# Tuning an antibody against an Aeropyrum nickel responsive regulator

The target is a nickel responsive regulator from Aeropyrum, possibly just one domain of it: MVTVVSVSLPDHLVRKVDRAVEEYGFKSRSDLIKTALQTFLEDEDNKSSGSYRLIVVLSDHKSSPYVDKNIVGLIHSYSEELIALYHQILQGPYCITIAVVGGKDDWRTIVKKLRSLSGVLSVQSLPV

The starting binder is an antibody Fv: VH: EVQLVESGGGLVQPGGSLRLSCAASGLILSSHSTRWVRQAPGKGLEWVSLIRRSGDTFYADSVKGRFIISRHNSKNILYLQMNSLRAEDTAVYFCARRLGDGGKAVWGQGTAVTVSA VL: DIQLTQSPSFLSASVGDRVTITCRASQGLFGYLAWYQQKPGRAPKLLIYAADNLESGVPSRFSGSGSGTVFTLTISSLQPEDFATYYCQQYLLIPWTFGQGTKLEIK

Here is the predicted structure of the unmutated complex.
Amino acid sequence: MVTVVSVSLPDHLVRKVDRAVEEYGFKSRSDLIKTALQTFLEDEDNKSSGSYRLIVVLSDHKSSPYVDKNIVGLIHSYSEELIALYHQILQGPYCITIAVVGGKDDWRTIVKKLRSLSGVLSVQSLPV
Amino acid sequence: EVQLVESGGGLVQPGGSLRLSCAASGLILSSHSTRWVRQAPGKGLEWVSLIRRSGDTFYADSVKGRFIISRHNSKNILYLQMNSLRAEDTAVYFCARRLGDGGKAVWGQGTAVTVSA
Amino acid sequence: DIQLTQSPSFLSASVGDRVTITCRASQGLFGYLAWYQQKPGRAPKLLIYAADNLESGVPSRFSGSGSGTVFTLTISSLQPEDFATYYCQQYLLIPWTFGQGTKLEIK
Repeated sequence: MVTVVSVSLPDHLVRKVDRAVEEYGFKSRSDLIKTALQTFLEDEDNKSSGSYRLIVVLSDHKSSPYVDKNIVGLIHSYSEELIALYHQILQGPYCITIAVVGGKDDWRTIVKKLRSLSGVLSVQSLPV
Repeated sequence: EVQLVESGGGLVQPGGSLRLSCAASGLILSSHSTRWVRQAPGKGLEWVSLIRRSGDTFYADSVKGRFIISRHNSKNILYLQMNSLRAEDTAVYFCARRLGDGGKAVWGQGTAVTVSA
Repeated sequence: DIQLTQSPSFLSASVGDRVTITCRASQGLFGYLAWYQQKPGRAPKLLIYAADNLESGVPSRFSGSGSGTVFTLTISSLQPEDFATYYCQQYLLIPWTFGQGTKLEIK
């Protein structure tokens, strides 16, 4: 049984969706949206396929000179025993910080707090 | 007031087994990670094993497959089961438990293990 | 694992001297480095945490500095009770790892 649902999206977002449908081989806008919703809702149910969580942070150290120390400090203080940490300075004002924390750590709180830090541009996480 | 006390050390033959205990008072072991660190005579400090609050365990390559760390939460005791002991396992064994994020830890006074024919 | 290398391994100095011990890490520690003092037959005693913070009850002649991969412990005026072995220890990542130690002997 399929329920039809209509949504209003900004034109800019729809163009991005259309490009992603083409680039990543989805069958339609609906197919992409369904997959994205399934991924989000499965992540919200705390169903993890791994014992660890990867956290990837993109930051701008020029506009916020202490941002990388604050990122590491936040991850370190909210995780039980930080497992791995990689920090790479990129061309321009950017840095990437990649951390591995325990799958049972409160990684959702870590991600939420990281997104609110000045100088943090993007935070993504992945079960490992 | 806060104390870790190791016990169970002694003299054992190569290939033998020994179980170390670390009893805690004034703190709850299961609220943070706890670890075993050893020091061979005249040598530096070497981590051996740790157990996280979650129960996940980690081992140094030199002891992996031979040593088993465990924790009895209600008794507030950390254990190290040492099997297939070798002469290079001769050391004083300390337990240490993390105190928050500040790099502090509580250390026991150690228990001596000698592996000798 | 993060490797820590101390220098020197042995140090002989007189009472009143300024001594410096260096710890080098195989990767940046973001300041998550501690210094310990250990006397024979005793458990390690924390001196410095977070690279440069003096632990309560530790004499002010001890100080720490450094960032990134290089850290130092300084004793500004060596006292007879400072005869000991000194270890750096990182707590950025599991497992906690230690430098090989610096044995300080008083002349």

The site spans a helix carrying Val72 and His76, a loop containing Glu80, Glu81 and Leu82, and a strand running from Ile83 through His87, with Lys104 nearby. Target residues have no prefix, while H: and L: mark the antibody's heavy and light chains. Numbering is sequential along each chain.

All structures and binding effects here come from computer modelling, with nothing measured. Each variant is compared with the baseline, the best design so far.

## Variant 1

H:p.His32Tyr, H:p.Phe58Tyr and L:p.Trp96Thr replace residues that only graze Glu80, Tyr52 and Glu81, respectively.

Predicted affinity rises, and this becomes the baseline. H:Tyr58 packs against Ile83 and L:Thr96 against Glu81, while H:Tyr32 makes no lasting contact. H:Arg98 gains hydrogen bonding to His76. The fit may be closer, though no single mutation can take the credit.

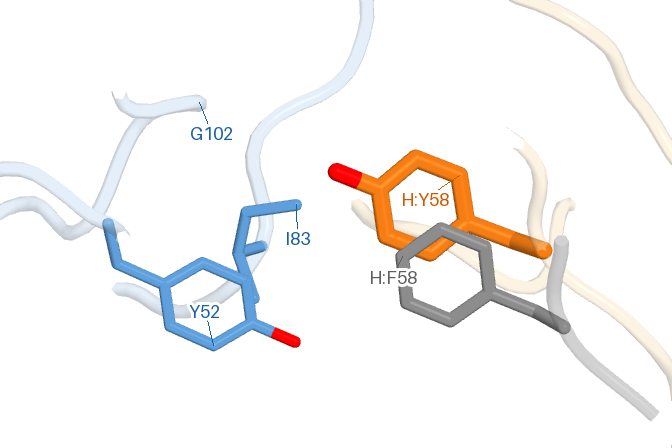
H:p.Phe58Tyr near Tyr52 and Ile83, with the old side chain gray, the new one orange and target residues blue. Dashes in these pictures mark polar contacts in a single prediction; some don't hold up in repeat predictions, and the text doesn't count them.

## Variant 2

H:p.Asp56Glu lengthens an acid that pairs with Lys104. L:p.Tyr91Arg replaces a ring against His76, and L:p.Thr96His changes a contact with Glu81.

The modelled interaction gets weaker. L:His96 hydrogen-bonds to Glu81, but L:Arg91 keeps only its backbone bond to His76, and H:Glu56 loses the salt bridge. The longer acid may be poorly placed for Lys104.

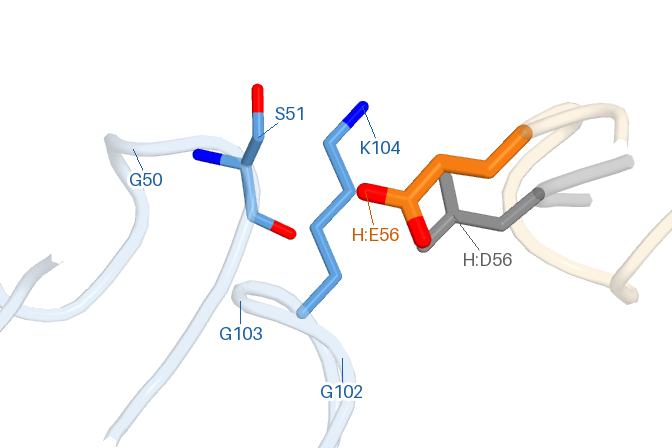
H:p.Asp56Glu near Ser51, Gly102, Gly103 and Lys104.

## Variant 3

L:p.Tyr91Gln, L:p.Leu93Arg and L:p.Ile94Leu all fall in CDR-L3. The old residues rest against His76, Leu82 and Ala84, and Glu81, respectively.

The predicted effect is negative. L:Gln91 stops packing on His76, and H:Arg52 loses its salt bridges. L:Leu94 and L:Arg93 keep the old contacts, but the latter puts a charge on a hydrophobic patch, which may be costly.

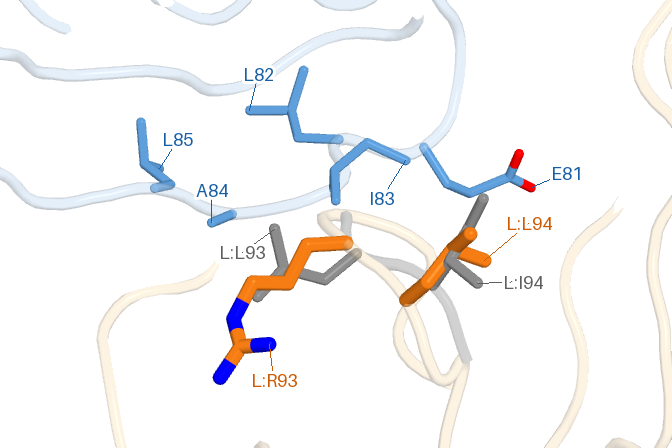
L:p.Leu93Arg and L:p.Ile94Leu beside target residues Glu81 through Leu85.

## Variant 4

H:p.Ser33Arg replaces a serine that brushes Glu80 and Glu81. H:p.Arg98Asp reverses a charge paired with Glu81, and L:p.Phe30Gln removes a ring lying on Val72, Leu85 and His87.

Predicted affinity falls sharply. H:Arg33 bonds to the Glu80 backbone, but H:Asp98 has no stable partner, L:Gln30 misses His87, and H:Arg35 loses its salt bridge to Glu81. Repulsion from the acidic loop and reduced packing could both contribute.

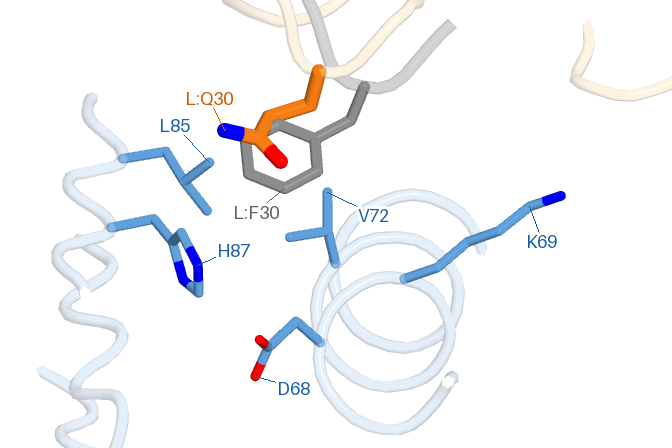
L:p.Phe30Gln near Val72, Leu85 and His87.

## Variant 5

L:p.Tyr32Leu removes an aromatic ring from His76, and L:p.Leu93Trp enlarges the side chain on Leu82 and Ala84.

The pair is predicted to be very harmful. L:Leu32 still touches His76, while L:Trp93 trades Leu82 for Leu85. The contacts alone hardly explain so large a drop, though His76 may prefer a flat partner and tryptophan may be too bulky.

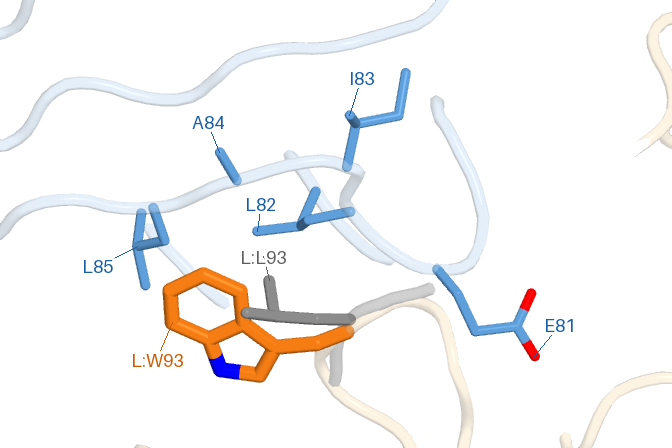
L:p.Leu93Trp beside Leu82, Ala84 and Leu85.

## Variant 6

H:p.Ser33Asp and H:p.Arg98Glu introduce acids where the old residues meet Glu80 and Glu81. L:p.Leu93Met alters the contact with Leu82 and Ala84.

The modelled interaction gets much weaker, and the antibody shifts on the target. L:Met93 spreads across Leu82 through Leu85, but neither new acid finds a partner, and H:Arg35 again lets go of Glu81. Like charges facing each other are the likely problem.

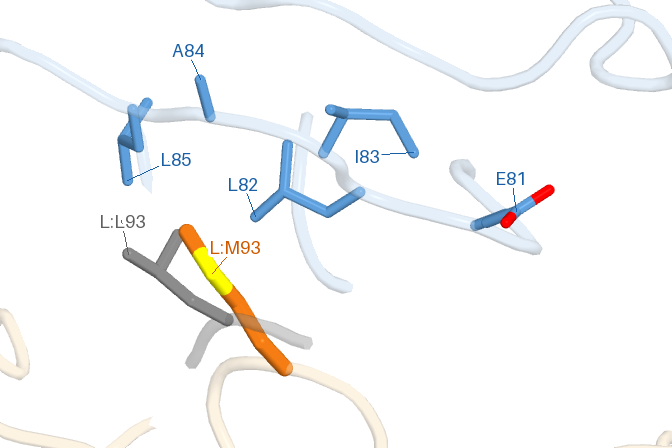
L:p.Leu93Met beside target residues Glu81 through Leu85.

## Variant 7

H:p.Arg52Tyr replaces an arginine that pairs with Glu80 and Asp105 and bonds to the loop's backbone. L:p.Phe30Tyr adds a hydroxyl to the ring on Val72, Leu85 and His87.

Predicted affinity falls. H:Tyr52 packs on Glu80 and Glu81 without those polar bonds, and L:Tyr30 loses His87. The H:Arg35 salt bridge also disappears, so the rigid ring may be disturbing the arrangement around Glu81.

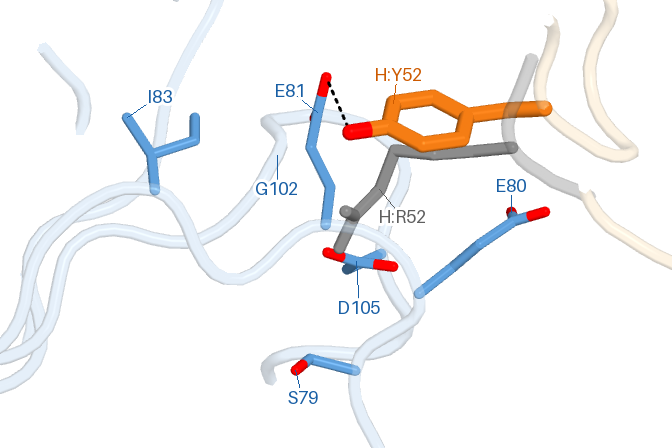
H:p.Arg52Tyr near Ser79, Glu80, Glu81 and Asp105.

## Variant 8

H:p.Arg98Pro removes a side chain that bonds to His76 and Glu81. L:p.Tyr32Phe trims the hydroxyl from a ring on His76.

The combination is predicted to be harmless but no improvement, so the baseline stays. H:Pro98 only skims the glutamates, while L:Phe32 packs on Gly73 and His76. The arginine appears dispensable, suggesting that variants 4 and 6 suffered more from the added acids or accompanying mutations than from its absence.

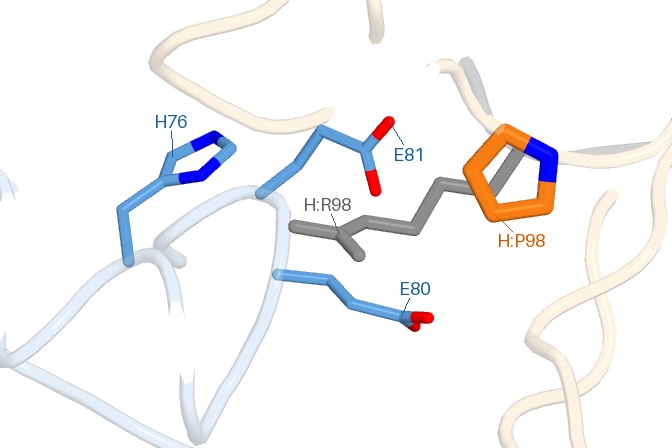
H:p.Arg98Pro near His76, Glu80 and Glu81.

## Variant 9

H:p.Arg53Lys swaps a base paired with Glu80, and H:p.Tyr58Asp removes the ring on Ile83.

Predicted affinity holds about level. H:Lys53 keeps its packing and backbone bond to Glu80 but loses the salt bridge, and H:Asp58 just brushes Tyr52. New hydrogen bonds from H:Ser33 and H:Arg98 to the acidic loop may compensate.

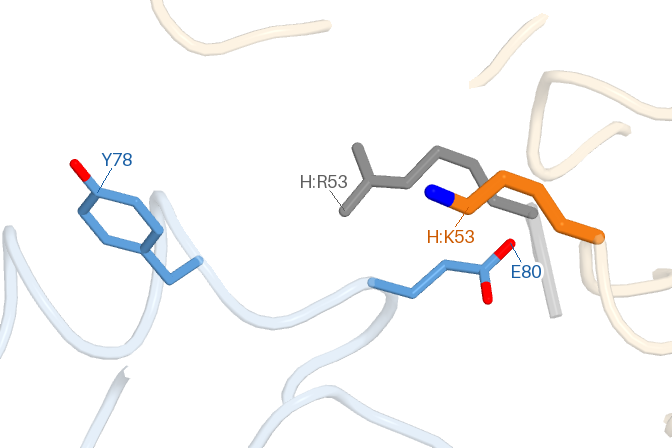
H:p.Arg53Lys near Tyr78 and Glu80.

## Variant 10

H:p.Tyr58Trp enlarges the ring on Ile83, while L:p.Phe30Pro replaces the one covering Val72, Leu85 and His87.

The predicted effect is negative. H:Trp58 reaches both Tyr52 and Ile83, but L:Pro30 makes only faint contact with Val72 and Leu85. Uncovering that hydrophobic surface is the likelier cost.

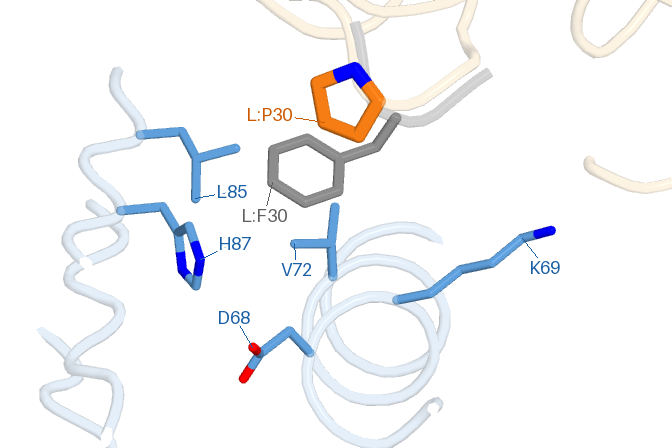
L:p.Phe30Pro near Val72, Leu85 and His87.

## Variant 11

H:p.Arg35Ile and H:p.Asp56Glu alter the salt-bridge partners of Glu81 and Lys104. L:p.Leu92His replaces a residue that packs on Leu85 and shares a backbone bond with Leu82.

Predicted affinity falls steeply. L:His92 keeps Leu85 and bonds to His76 in place of Leu82, but both salt bridges vanish. Glu81 remains against the antibody with less positive charge to balance it, which is probably expensive.

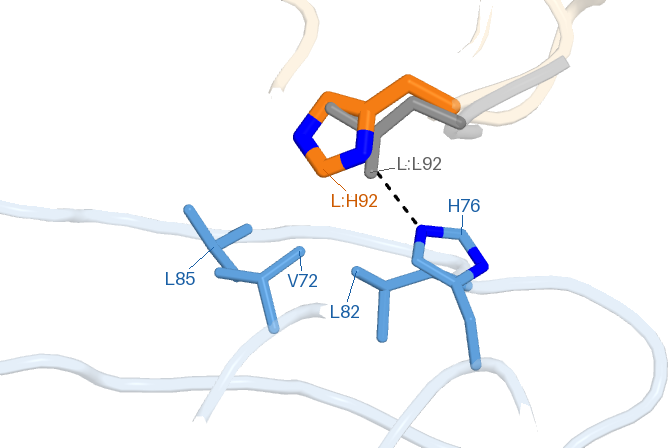
L:p.Leu92His near His76, Leu82 and Leu85.

## Variant 12

L:p.Tyr91Trp enlarges a ring on His76. L:p.Ile94Phe replaces a residue that touches Glu81 and pairs its backbone with Leu82.

The predicted effect is roughly neutral. L:Trp91 holds His76 only through its backbone, while L:Phe94 keeps the old contacts and adds Ile83. Backbone bonds do not need a particular side chain, which may explain the tolerance.

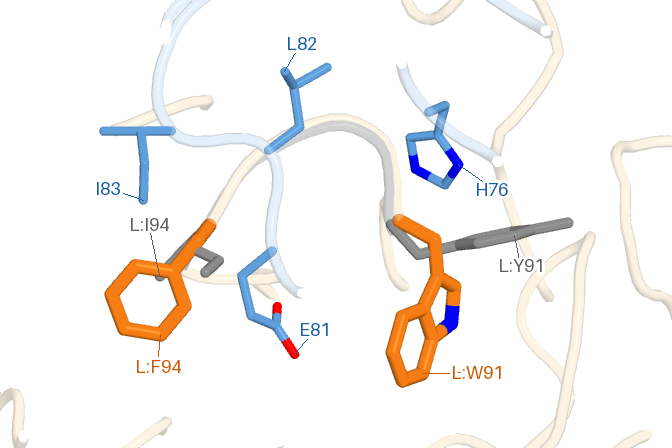
L:p.Ile94Phe and L:p.Tyr91Trp near His76, Glu81, Leu82 and Ile83.

## Variant 13

L:p.Tyr32Phe, L:p.Leu93Ile and L:p.Thr96Glu change residues touching His76, Leu82 and Ala84, and Glu81, respectively.

The modelled interaction is about as strong as before. L:Phe32 adds Gly73 and L:Ile93 adds Ile83, but L:Glu96 sits close to the like-charged Glu81. Extra packing may offset the repulsion.

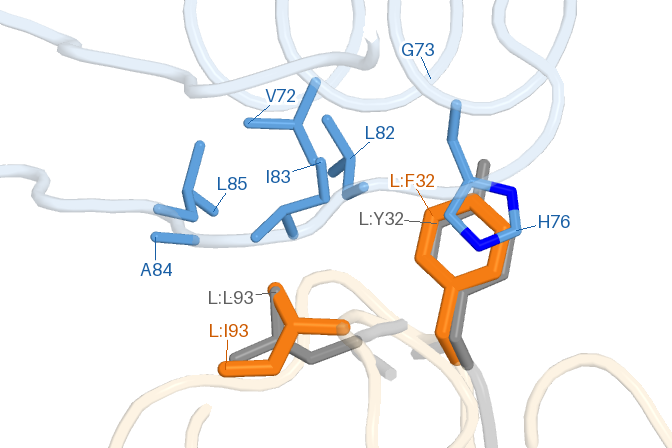
L:p.Leu93Ile and L:p.Tyr32Phe near Gly73, His76, Leu82, Ile83 and Ala84.

## Variant 14

H:p.Arg52Met removes the charge paired with Glu80 and Asp105. L:p.Leu93Val shortens the side chain on Leu82 and Ala84.

The pair is predicted to be helpful and becomes the new baseline. H:Met52 packs against Glu80 and Glu81, L:Val93 adds Ile83, and H:Ser33 settles against both glutamates, hydrogen-bonding to Glu81. Flexible methionine may fit where tyrosine did not, and compact valine may suit the strand. Their separate contributions are unknown.

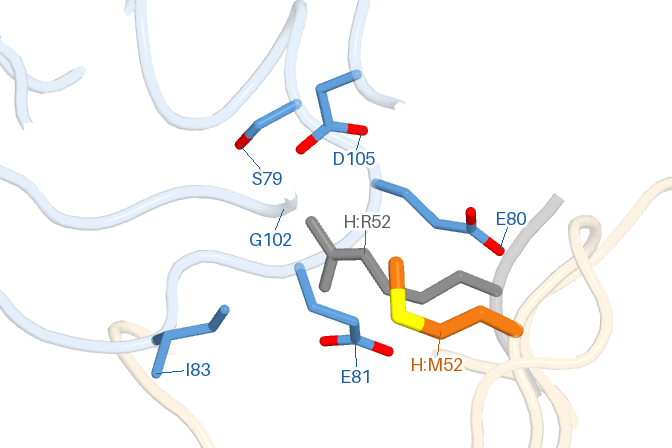
H:p.Arg52Met near Ser79, Glu80, Glu81 and Asp105.

## Variant 15

H:p.Arg98Lys swaps a base that now bonds to the Glu80 backbone and pairs with Glu81. L:p.Ile94Tyr changes a residue on Glu81 and Ile83, and L:p.Pro95Ser one with no lasting target contact.

Predicted affinity barely moves, so the baseline stands. H:Lys98 keeps the bond to Glu80 but loses the salt bridge, L:Tyr94 preserves the old contacts, and L:Ser95 stays uninvolved. Again, H:98 and L:94 seem forgiving.

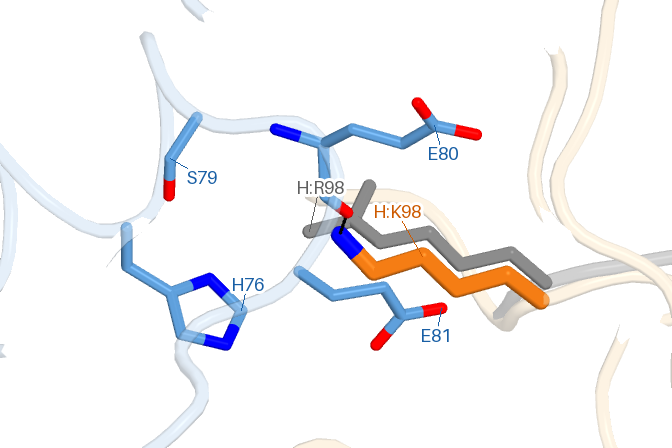
H:p.Arg98Lys near His76, Glu80 and Glu81.

## What this target wants

The best design is variant 14: VH: EVQLVESGGGLVQPGGSLRLSCAASGLILSSYSTRWVRQAPGKGLEWVSLIMRSGDTYYADSVKGRFIISRHNSKNILYLQMNSLRAEDTAVYFCARRLGDGGKAVWGQGTAVTVSA VL: DIQLTQSPSFLSASVGDRVTITCRASQGLFGYLAWYQQKPGRAPKLLIYAADNLESGVPSRFSGSGSGTVFTLTISSLQPEDFATYYCQQYLVIPTTFGQGTKLEIK

It carries H:p.His32Tyr, H:p.Arg52Met, H:p.Phe58Tyr, L:p.Leu93Val and L:p.Trp96Thr. Its interface is modelled with confidence, and its predicted affinity exceeds that of the starting antibody.

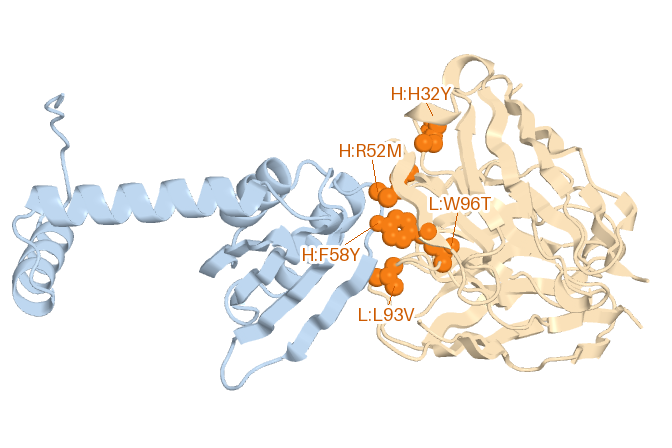
The final complex, with the target pale blue, the binder pale orange and side chains that differ from the start as orange spheres.

Because mutations came in groups, preferences at single positions are inferences. Around Glu80 and Glu81, the predictions favor H:Arg35, a small polar H:Ser33 and a flexible H:Met52. Every variant that loses the salt bridge between H:Arg35 and Glu81 fares worse, whereas those from H:Arg53 and H:Arg98 seem more expendable. Lys104 appears best matched by the short acid H:Asp56.

On the helix and strand, the predictions favor L:Phe30 over Val72, Leu85 and His87, an aromatic ring at L:32 against His76, and a compact branched side chain at L:93. Hydrophobic or aromatic residues at L:91, L:92 and L:94 suit a loop that also grips His76 and Leu82 through its backbone.

The changes to avoid, by these predictions, are acids at H:33 and H:98, a longer acid at H:56, bulk or charge at L:93, and the loss of H:Arg35 or L:Phe30.